# Side-chain chemistry at a minibinder interface with PilH

A protein surface that mixes charged groups, hydroxyls and short nonpolar side chains poses an awkward problem: a partner must exclude water from it without leaving polar groups stranded. Such a site on PilH, a twitching motility protein from Pseudomonadota, was the target of a helical minibinder of 68 residues. All structures and outcomes described here were computed, and none was tested by experiment.

Target sequence: MKRFFRKPNQPAQDASSDSAADSATVLVVDDSPTETRILTHTLTKAGYRVETATNGEEAIEAVRQSRPDLILMDVIMPVLNGYQATRQLRRDPQTADIPIIMVTTKDMQTDRAWGMRQGANDYLVKPVDRQLLLERIRDLLGD

Starting binder: PTKLEIFLEEFRGLRALHLKEIDAKKKAAEAEEDEKKKAAMEANIVSKKASFVMYFLDGTQDALEQDQ

The two are predicted to dock like this:
């Protein structure tokens, strides 16, 4: 019995293994449950997966367990602040290339320069407009 | 209901949580004896208030645009 061939013009990609091309993951580092809930909602609505940490030490552990595509790092936090956390992530070769946006009320040019010197890719002064935040994330992820 | 009415209901709930968080942070700062740590705790409070104001402004703007 002769099998009939059809010439496919469809994409030949195997969807089962390649469907893991999921949304980018953003790690939100903030010690406020309310701010974290708000940021998670904003980012999820924009199509990102969101993980959270409540301080710099938790952030470093979270990054090592599950490498995010981008980190939103609150600077002014108890325990380990955002400057210290950024510096430590940059010193570890396995995490050194992850984009970090610092978010802070520290608005002097010297504060920004210090944040960038610690290895931040961007530095946003609170209050941060939602559209601006999403634009800066897209820029760093190459969208 | 309008998008604004939906947002304002969500906002009311989050505002209650925000105020409880701010009160707890104020009490912790008042109990702190190290002046440097206390100043950092106070800066943290200012930071969270600023973020919550922006949430309200962004949310109302977004809802009003969608209700047009």
């Amino acid at each position: 019995m002769k099998r009939f061939f059809r010439k496919p013009n469809q994409p030949a990609q195997d969807a089962s293994s390649d469907s893991a091309a999921d949304s980018a993951t953003v790690l939100v580092v903030d010690d406020s449950p309310t701010e974290t809930r708000i940021l998670t909602h904003t980012l999820t609505k924009a199509g990102y997966r969101v993980e959270t940490a409540t301080n710099g030490e938790e952030a470093i552990e979270a990054v090592r367990q599950s490498r995010p595509d981008l980190i939103l790092m609150d600077v002014i936090m108890p325990v380990l602040n955002g400057y210290q956390a950024t510096r430590q992530l940059r010193r570890d070769p396995q995490t050194a290339d992850i984009p970090i946006i610092m978010v802070t009320t520290k608005d002097m040019q010297t504060d920004r320069a210090w944040g960038m010197r610690q290895g931040a890719n961007d530095y946003l002064v609170k209050p941060v407009d939602r559209q601006l935040l999403l634009e800066r994330i897209r820029d760093l992820l190459g969208d | 209901p309008t998008k604004l009415e939906i947002f304002l209901e969500e906002f009311r709930g989050l505002r209650a949580l925000h105020l409880k968080e701010i009160d707890a942070k104020k009490k912790a700062a008042e109990a702190e004896e190290d002046e440097k740590k206390k100043a950092a705790m106070e800066a943290n409070i200012v930071s969270k208030k600023a973020s919550f104001v922006m949430y309200f402004l962004d949310g109302t703007q977004d809802a009003l645009e969608q209700d047009q």

At each step, one mutation was made in the best design so far, called the reference, and judged against it. The starting binder could not be placed on PilH with confidence.

## Step 1: Met54→Glu

Binder Met54, in the second helix, had no contacts that could be assigned. Carrying glutamate there, the complex was predicted to be about as stable as the reference. Its geometry remained uncertain, so the tie said little about the position, and methionine was retained.

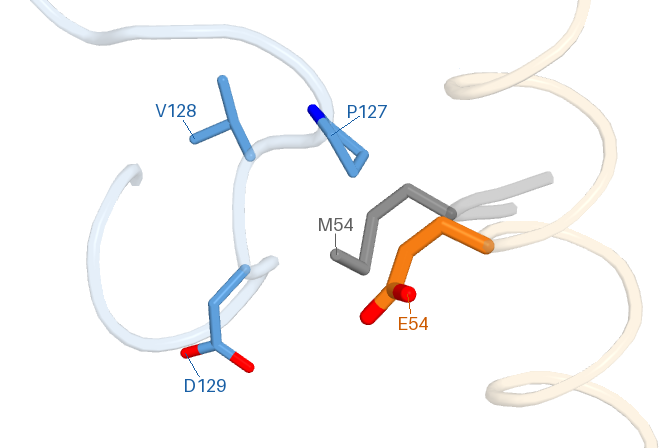
Met54→Glu near target Pro127, Val128 and Asp129, with the old side chain in gray, the new one in orange and target residues in blue. Here and below, any dashes link polar atoms that lie close in one sampled model; the description keeps to bonds found in a majority of the models.

## Step 2: His18→Met

His18, in the binder's first helix, likewise had no known partner. The substitution of a flexible, nonpolar methionine was roughly neutral for predicted affinity. No dependable binding arrangement emerged, and histidine stayed.

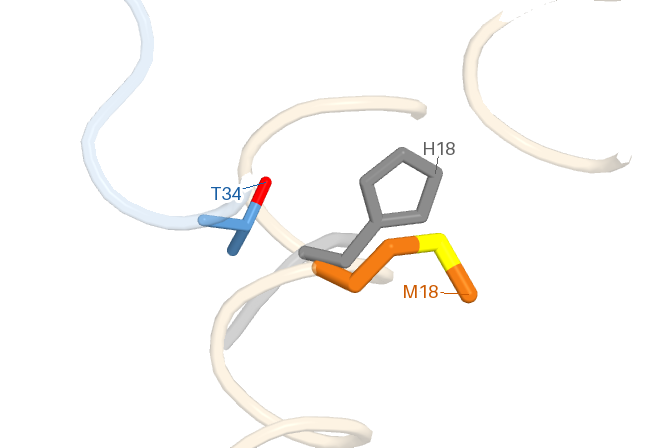
His18→Met beside target Thr34.

## Step 3: Glu21→Thr

This mutation replaced a first-helix carboxylate, its contacts still undefined, with a short hydroxyl side chain. Against the reference, Glu21→Thr likely tied on computed binding. With neither design reliably placed, the tie did not show that glutamate was dispensable, and the reference was unchanged.

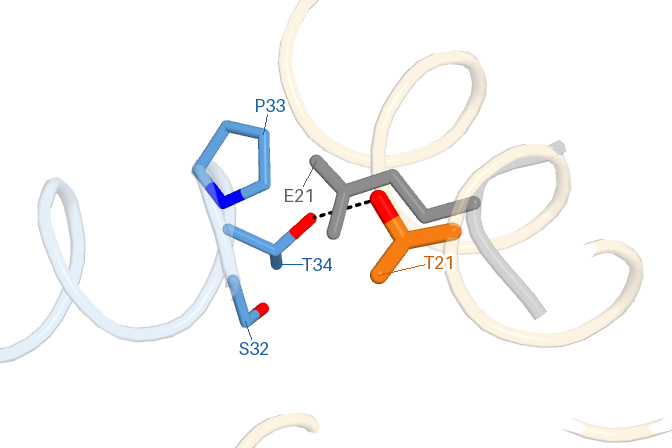
Glu21→Thr with target Ser32, Pro33 and Thr34.

## Step 4: Leu14→Arg

Leu14, also in the first helix, had no established contacts. With arginine in its place, the binder was predicted to grip the target less well, and leucine was kept. A long, charged side chain may suit this position poorly, although the unresolved complex offered no structural explanation.

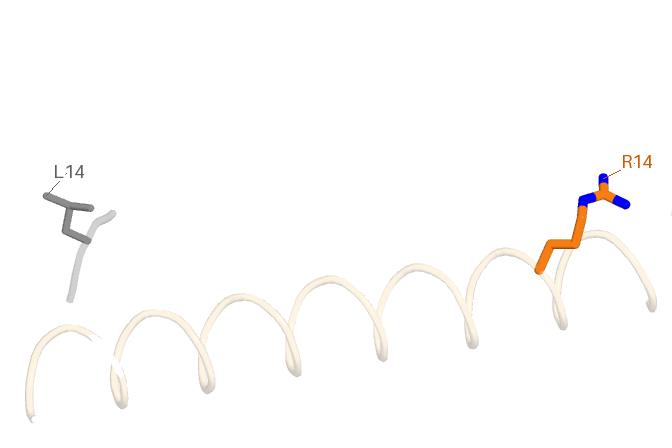
Leu14→Arg, with the earlier binder superimposed on the new pose and no target residue near enough to draw.

## Step 5: Lys48→Tyr

Lys48, a second-helix residue whose partners were as yet unknown, was exchanged for a bulky aromatic. According to the model, the mutation probably lowered affinity. The variant's placement was again too doubtful to reveal why, and lysine remained.

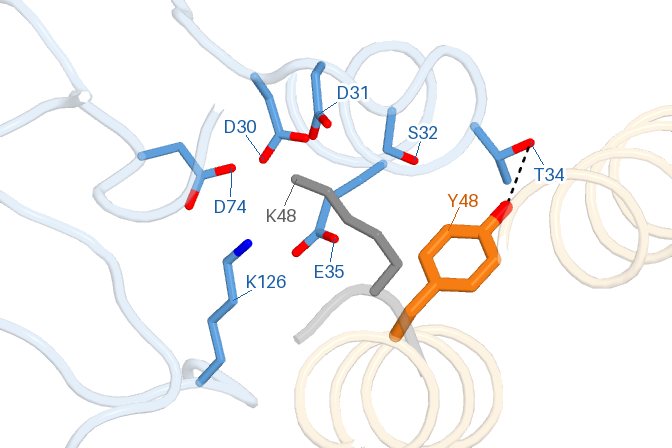
Lys48→Tyr among target residues including Ser32, Thr34, Glu35 and Lys126.

## Step 6: Ala16→Ile

Ala16 lay in the first helix, with no identifiable contact. Its replacement by isoleucine seemed to help predicted binding, and the variant became the reference. The binder could now be placed with confidence, yet Ile16 made no persistent contact with PilH. The contacts therefore did not explain the gain; one possibility is that the larger side chain steadied the binder's own fold.

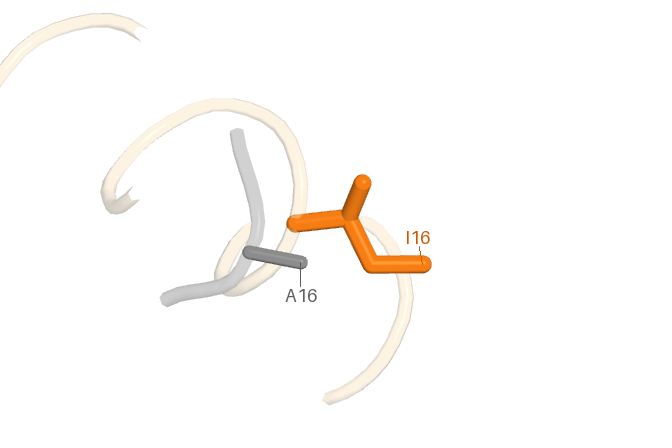
Ala16→Ile, with no target residue close enough to be shown.

## Step 7: Tyr55→Leu

In the new reference, Tyr55 of the second helix rested against target Ile38 and His41. With leucine there, the modelled complex appeared less stable, and the mutation was discarded. The binder no longer had a well-defined position. Leucine is nonpolar but lacks the reach and flat face of the ring, which was probably needed to span both target residues.

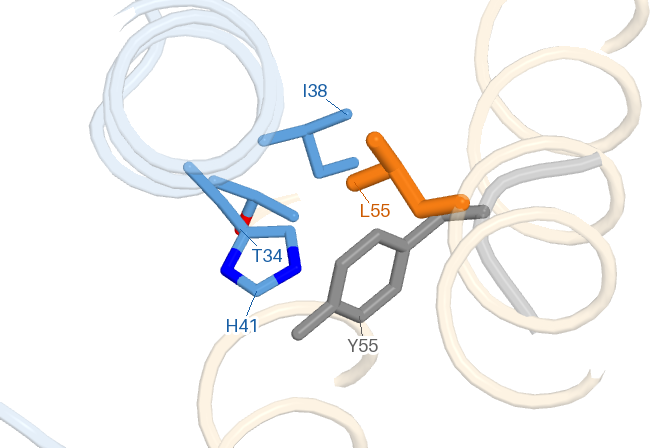
Tyr55→Leu, overlaid on the earlier design's pose, with target Thr34, Ile38 and His41.

## Step 8: Glu21→Asp

Binder Glu21 now hydrogen-bonded to target Ser32 and Thr34, including the Thr34 backbone, and lay against Pro33 and Thr34. The aspartate substitution reduced predicted affinity and was not adopted. The complex became uncertain even though the charge was preserved, suggesting that a side chain one methylene shorter could not reach the same donors. Threonine, also short, had tied only when there was no defined interface to lose.

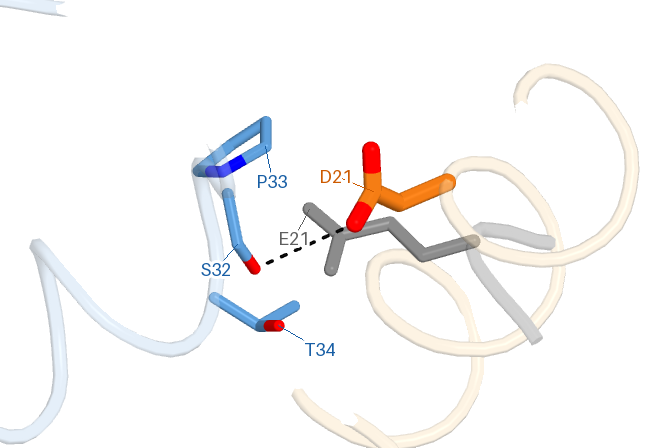
Glu21→Asp facing target Ser32, Pro33 and Thr34.

## Step 9: Leu17→Lys

Leu17, in the binder's first helix, covered target Pro33. Against the reference, lysine was predicted to lose on binding by a wide margin, so leucine stayed. No trustworthy arrangement survived the change. A proline ring offers nothing to compensate a buried charge, and the nearby target Arg37 may have repelled the lysine as well.

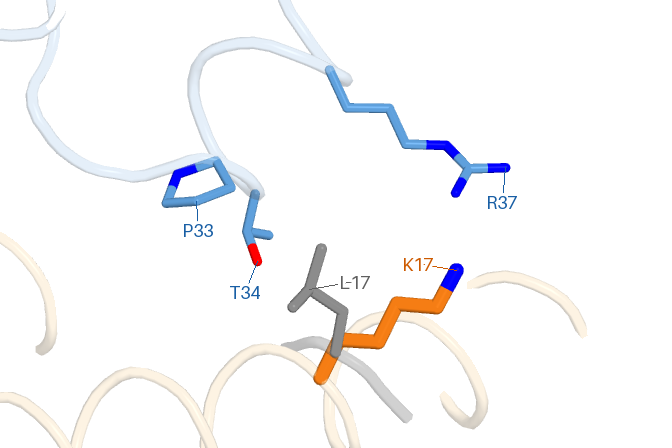
Leu17→Lys near target Pro33, Thr34 and Arg37.

## Step 10: Lys38→Arg

Binder Lys38, in the second helix, had no lasting contact with PilH. With arginine, the modelled grip was about the same, and the reference stood. Arg38 did not engage the target either, as befits a conservative change away from the interface. Elsewhere, binder Lys48 lost a hydrogen bond to target Ser32 and approached Lys126, while Glu21 lost its packing against Thr34, without evident net effect.

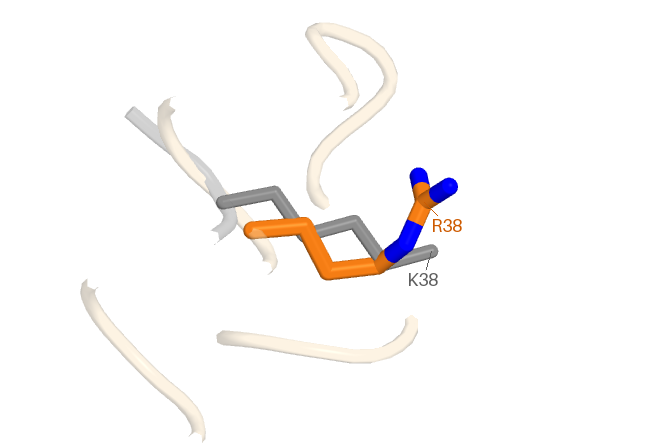
Lys38→Arg, with no target residue within drawing range.

## Step 11: Leu14→Phe

Binder Leu14 nestled against target Thr34 and Arg37. In the model, phenylalanine probably lowered affinity, and it was not carried forward. The ring kept both contacts and added Ile38, while binder Lys25 gained a salt bridge to target Asp31. However, binder Leu17 shifted from Pro33 to Thr34, and Phe52 lost its hold on Thr34. The extra bulk may have displaced neighbors that had fitted better before.

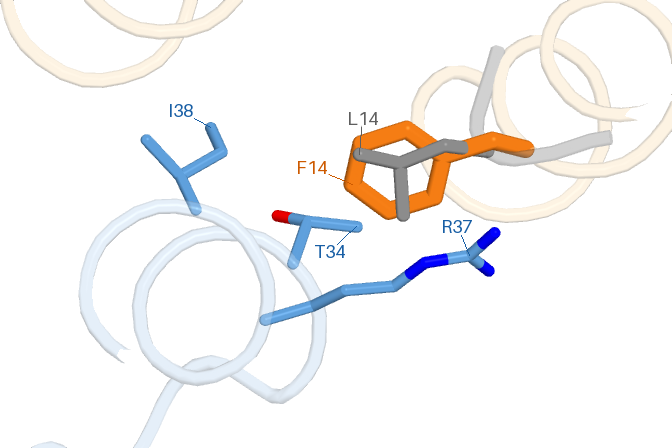
Leu14→Phe against target Thr34, Arg37 and Ile38.

## Step 12: Phe52→Leu

Phe52, in the binder's second helix, leaned on target Thr34. Leucine seemed to benefit computed binding, and this variant, still carrying Ile16, became the reference. Leu52 only grazed Thr34 and Ile38, but binder Tyr55 gained a hydrogen bond to His41. Glu21 traded its packing on Pro33 and Thr34 for Ser32, and binder Lys48 came close to the like-charged target Lys126. The smaller side chain may have relieved crowding and let the helices settle differently.

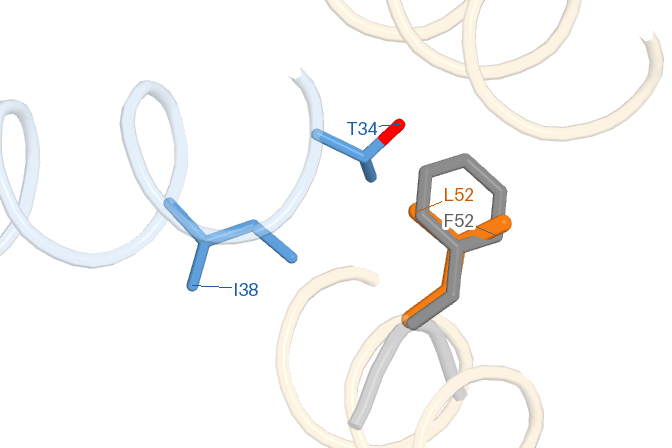
Phe52→Leu next to target Thr34 and Ile38.

## Step 13: Ser51→Pro

Ser51, within the binder's second helix, brushed target Glu35, Ile38 and Pro127. Carrying proline, the complex was predicted to be far less stable, and serine was retained. The binder's placement became unreliable. Proline lacks the amide hydrogen that a helix requires, so distortion of the backbone was a likelier cause than the loss of such light contacts.

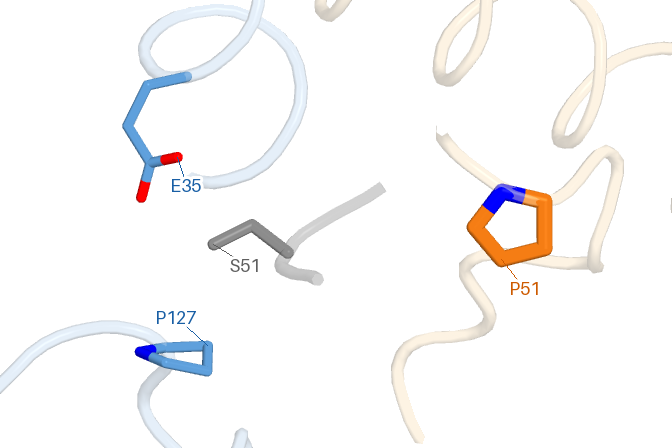
Ser51→Pro, superimposed on the earlier design's pose, with target Glu35 and Pro127.

## Step 14: Lys48→Leu

Binder Lys48 still held its positive charge near that of target Lys126. The leucine substitution greatly enhanced predicted affinity and was carried forward with Ile16 and Leu52. Leu48 fitted against Thr34 and Glu35, binder Ser51 gained a hydrogen bond to Glu35, and Glu21 recovered its contact with Pro33. Relief of repulsion probably contributed, but uncharged tyrosine had fared poorly in the starting binder, so leucine's compact, nonpolar shape seemed to matter too.

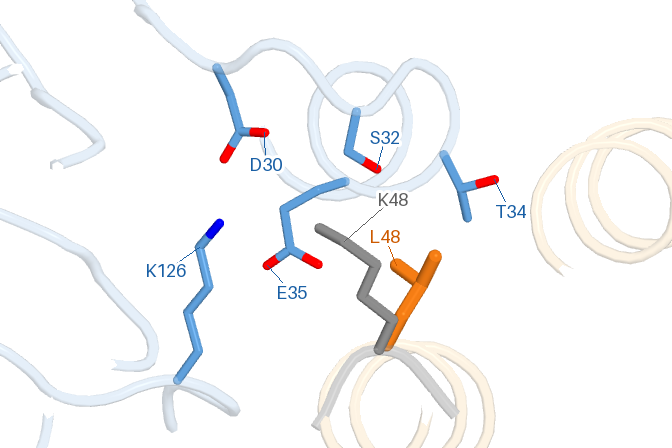
Lys48→Leu among target residues including Thr34, Glu35 and Lys126.

## Step 15: Leu14→Gly

In this reference, binder Leu14 continued to cover target Thr34 and Arg37. With glycine, the design likely lost heavily on modelled binding and was set aside. Gly14 scarcely reached Arg37. Binder Leu52 closed in on Thr34 and Ile38, but Leu17 left Pro33 and Tyr55 lost its hydrogen bond to His41. Glycine presumably left a gap and loosened the helix. Since arginine and phenylalanine had also fallen short, the position appeared to call for a medium-sized aliphatic residue.

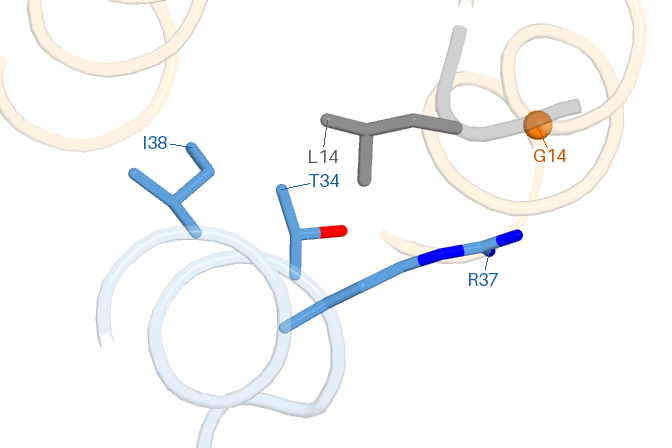
Leu14→Gly opposite target Thr34, Arg37 and Ile38.

## Step 16: Leu48→His

Binder Leu48 sat against target Thr34 and Glu35. With histidine, the binder was predicted to hold the target far more weakly, and leucine was kept. His48 preserved both contacts and even added a hydrogen bond to Glu35, so the contacts alone did not explain the loss. The bond may not have repaid the cost of stripping water from a polar ring, a reading consistent with leucine's advantage over lysine and with the poor showing of tyrosine.

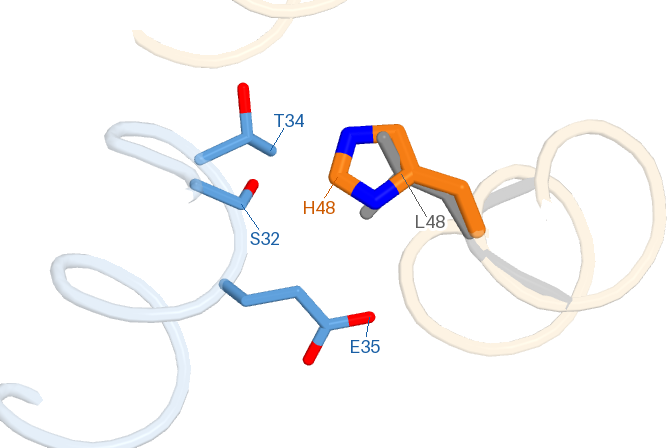
Leu48→His with target Ser32, Thr34 and Glu35.

## The resulting design

The best design overall combined Ala16→Ile, Phe52→Leu and Lys48→Leu. Its predicted binding was far better than that of the starting binder, and its interface was modelled with confidence.

Final binder: PTKLEIFLEEFRGLRILHLKEIDAKKKAAEAEEDEKKKAAMEANIVSLKASLVMYFLDGTQDALEQDQ

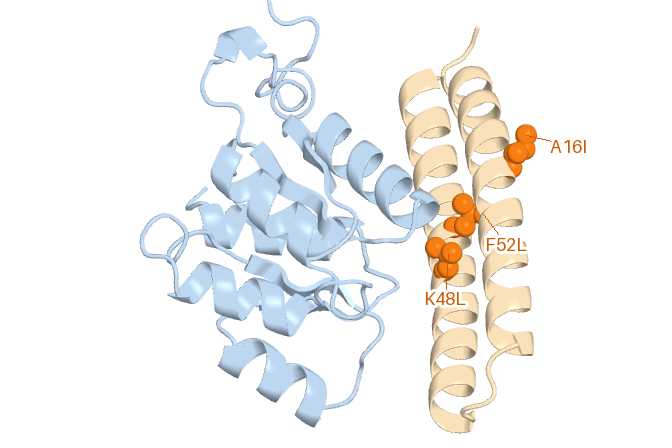
The whole final complex, with PilH in pale blue, the binder in pale orange and side chains that differ from the start as orange spheres.

## What PilH asks of a binder

The predictions favored moderately sized nonpolar side chains around the target helix bearing Pro33, Thr34, Glu35 and Arg37. Binder Leu14 covered Thr34 and Arg37, Leu17 covered Pro33 and Arg37, and Leu48 covered Thr34 and Glu35. Leucine was also preferred to phenylalanine at binder position 52, and isoleucine to alanine at position 16, away from the interface.

Reach appeared to matter at two further binder positions: glutamate at 21, hydrogen-bonding to target Ser32 and Thr34, and tyrosine at 55, lying across Ile38 and His41. Binder Ser51 supplied a hydrogen bond to Glu35 from within an unbroken helix.

Other contacts were present but were not probed in a well-defined complex. Binder His18 met target Thr34, Ala50 and Met54 lay against Pro127, and Asn44 hydrogen-bonded to Thr105. Binder Asp58 formed a salt bridge with target Arg130, and Asp62 with both Lys45 and Arg130.

The predictions disfavored positive charge at binder positions 14, 17 and 48, aromatic rings at 14, 48 and 52, shortened side chains at 21 and 55, glycine at 14 and proline at 51. In these models, an added contact or hydrogen bond did not make up for a side chain of unsuitable size or polarity.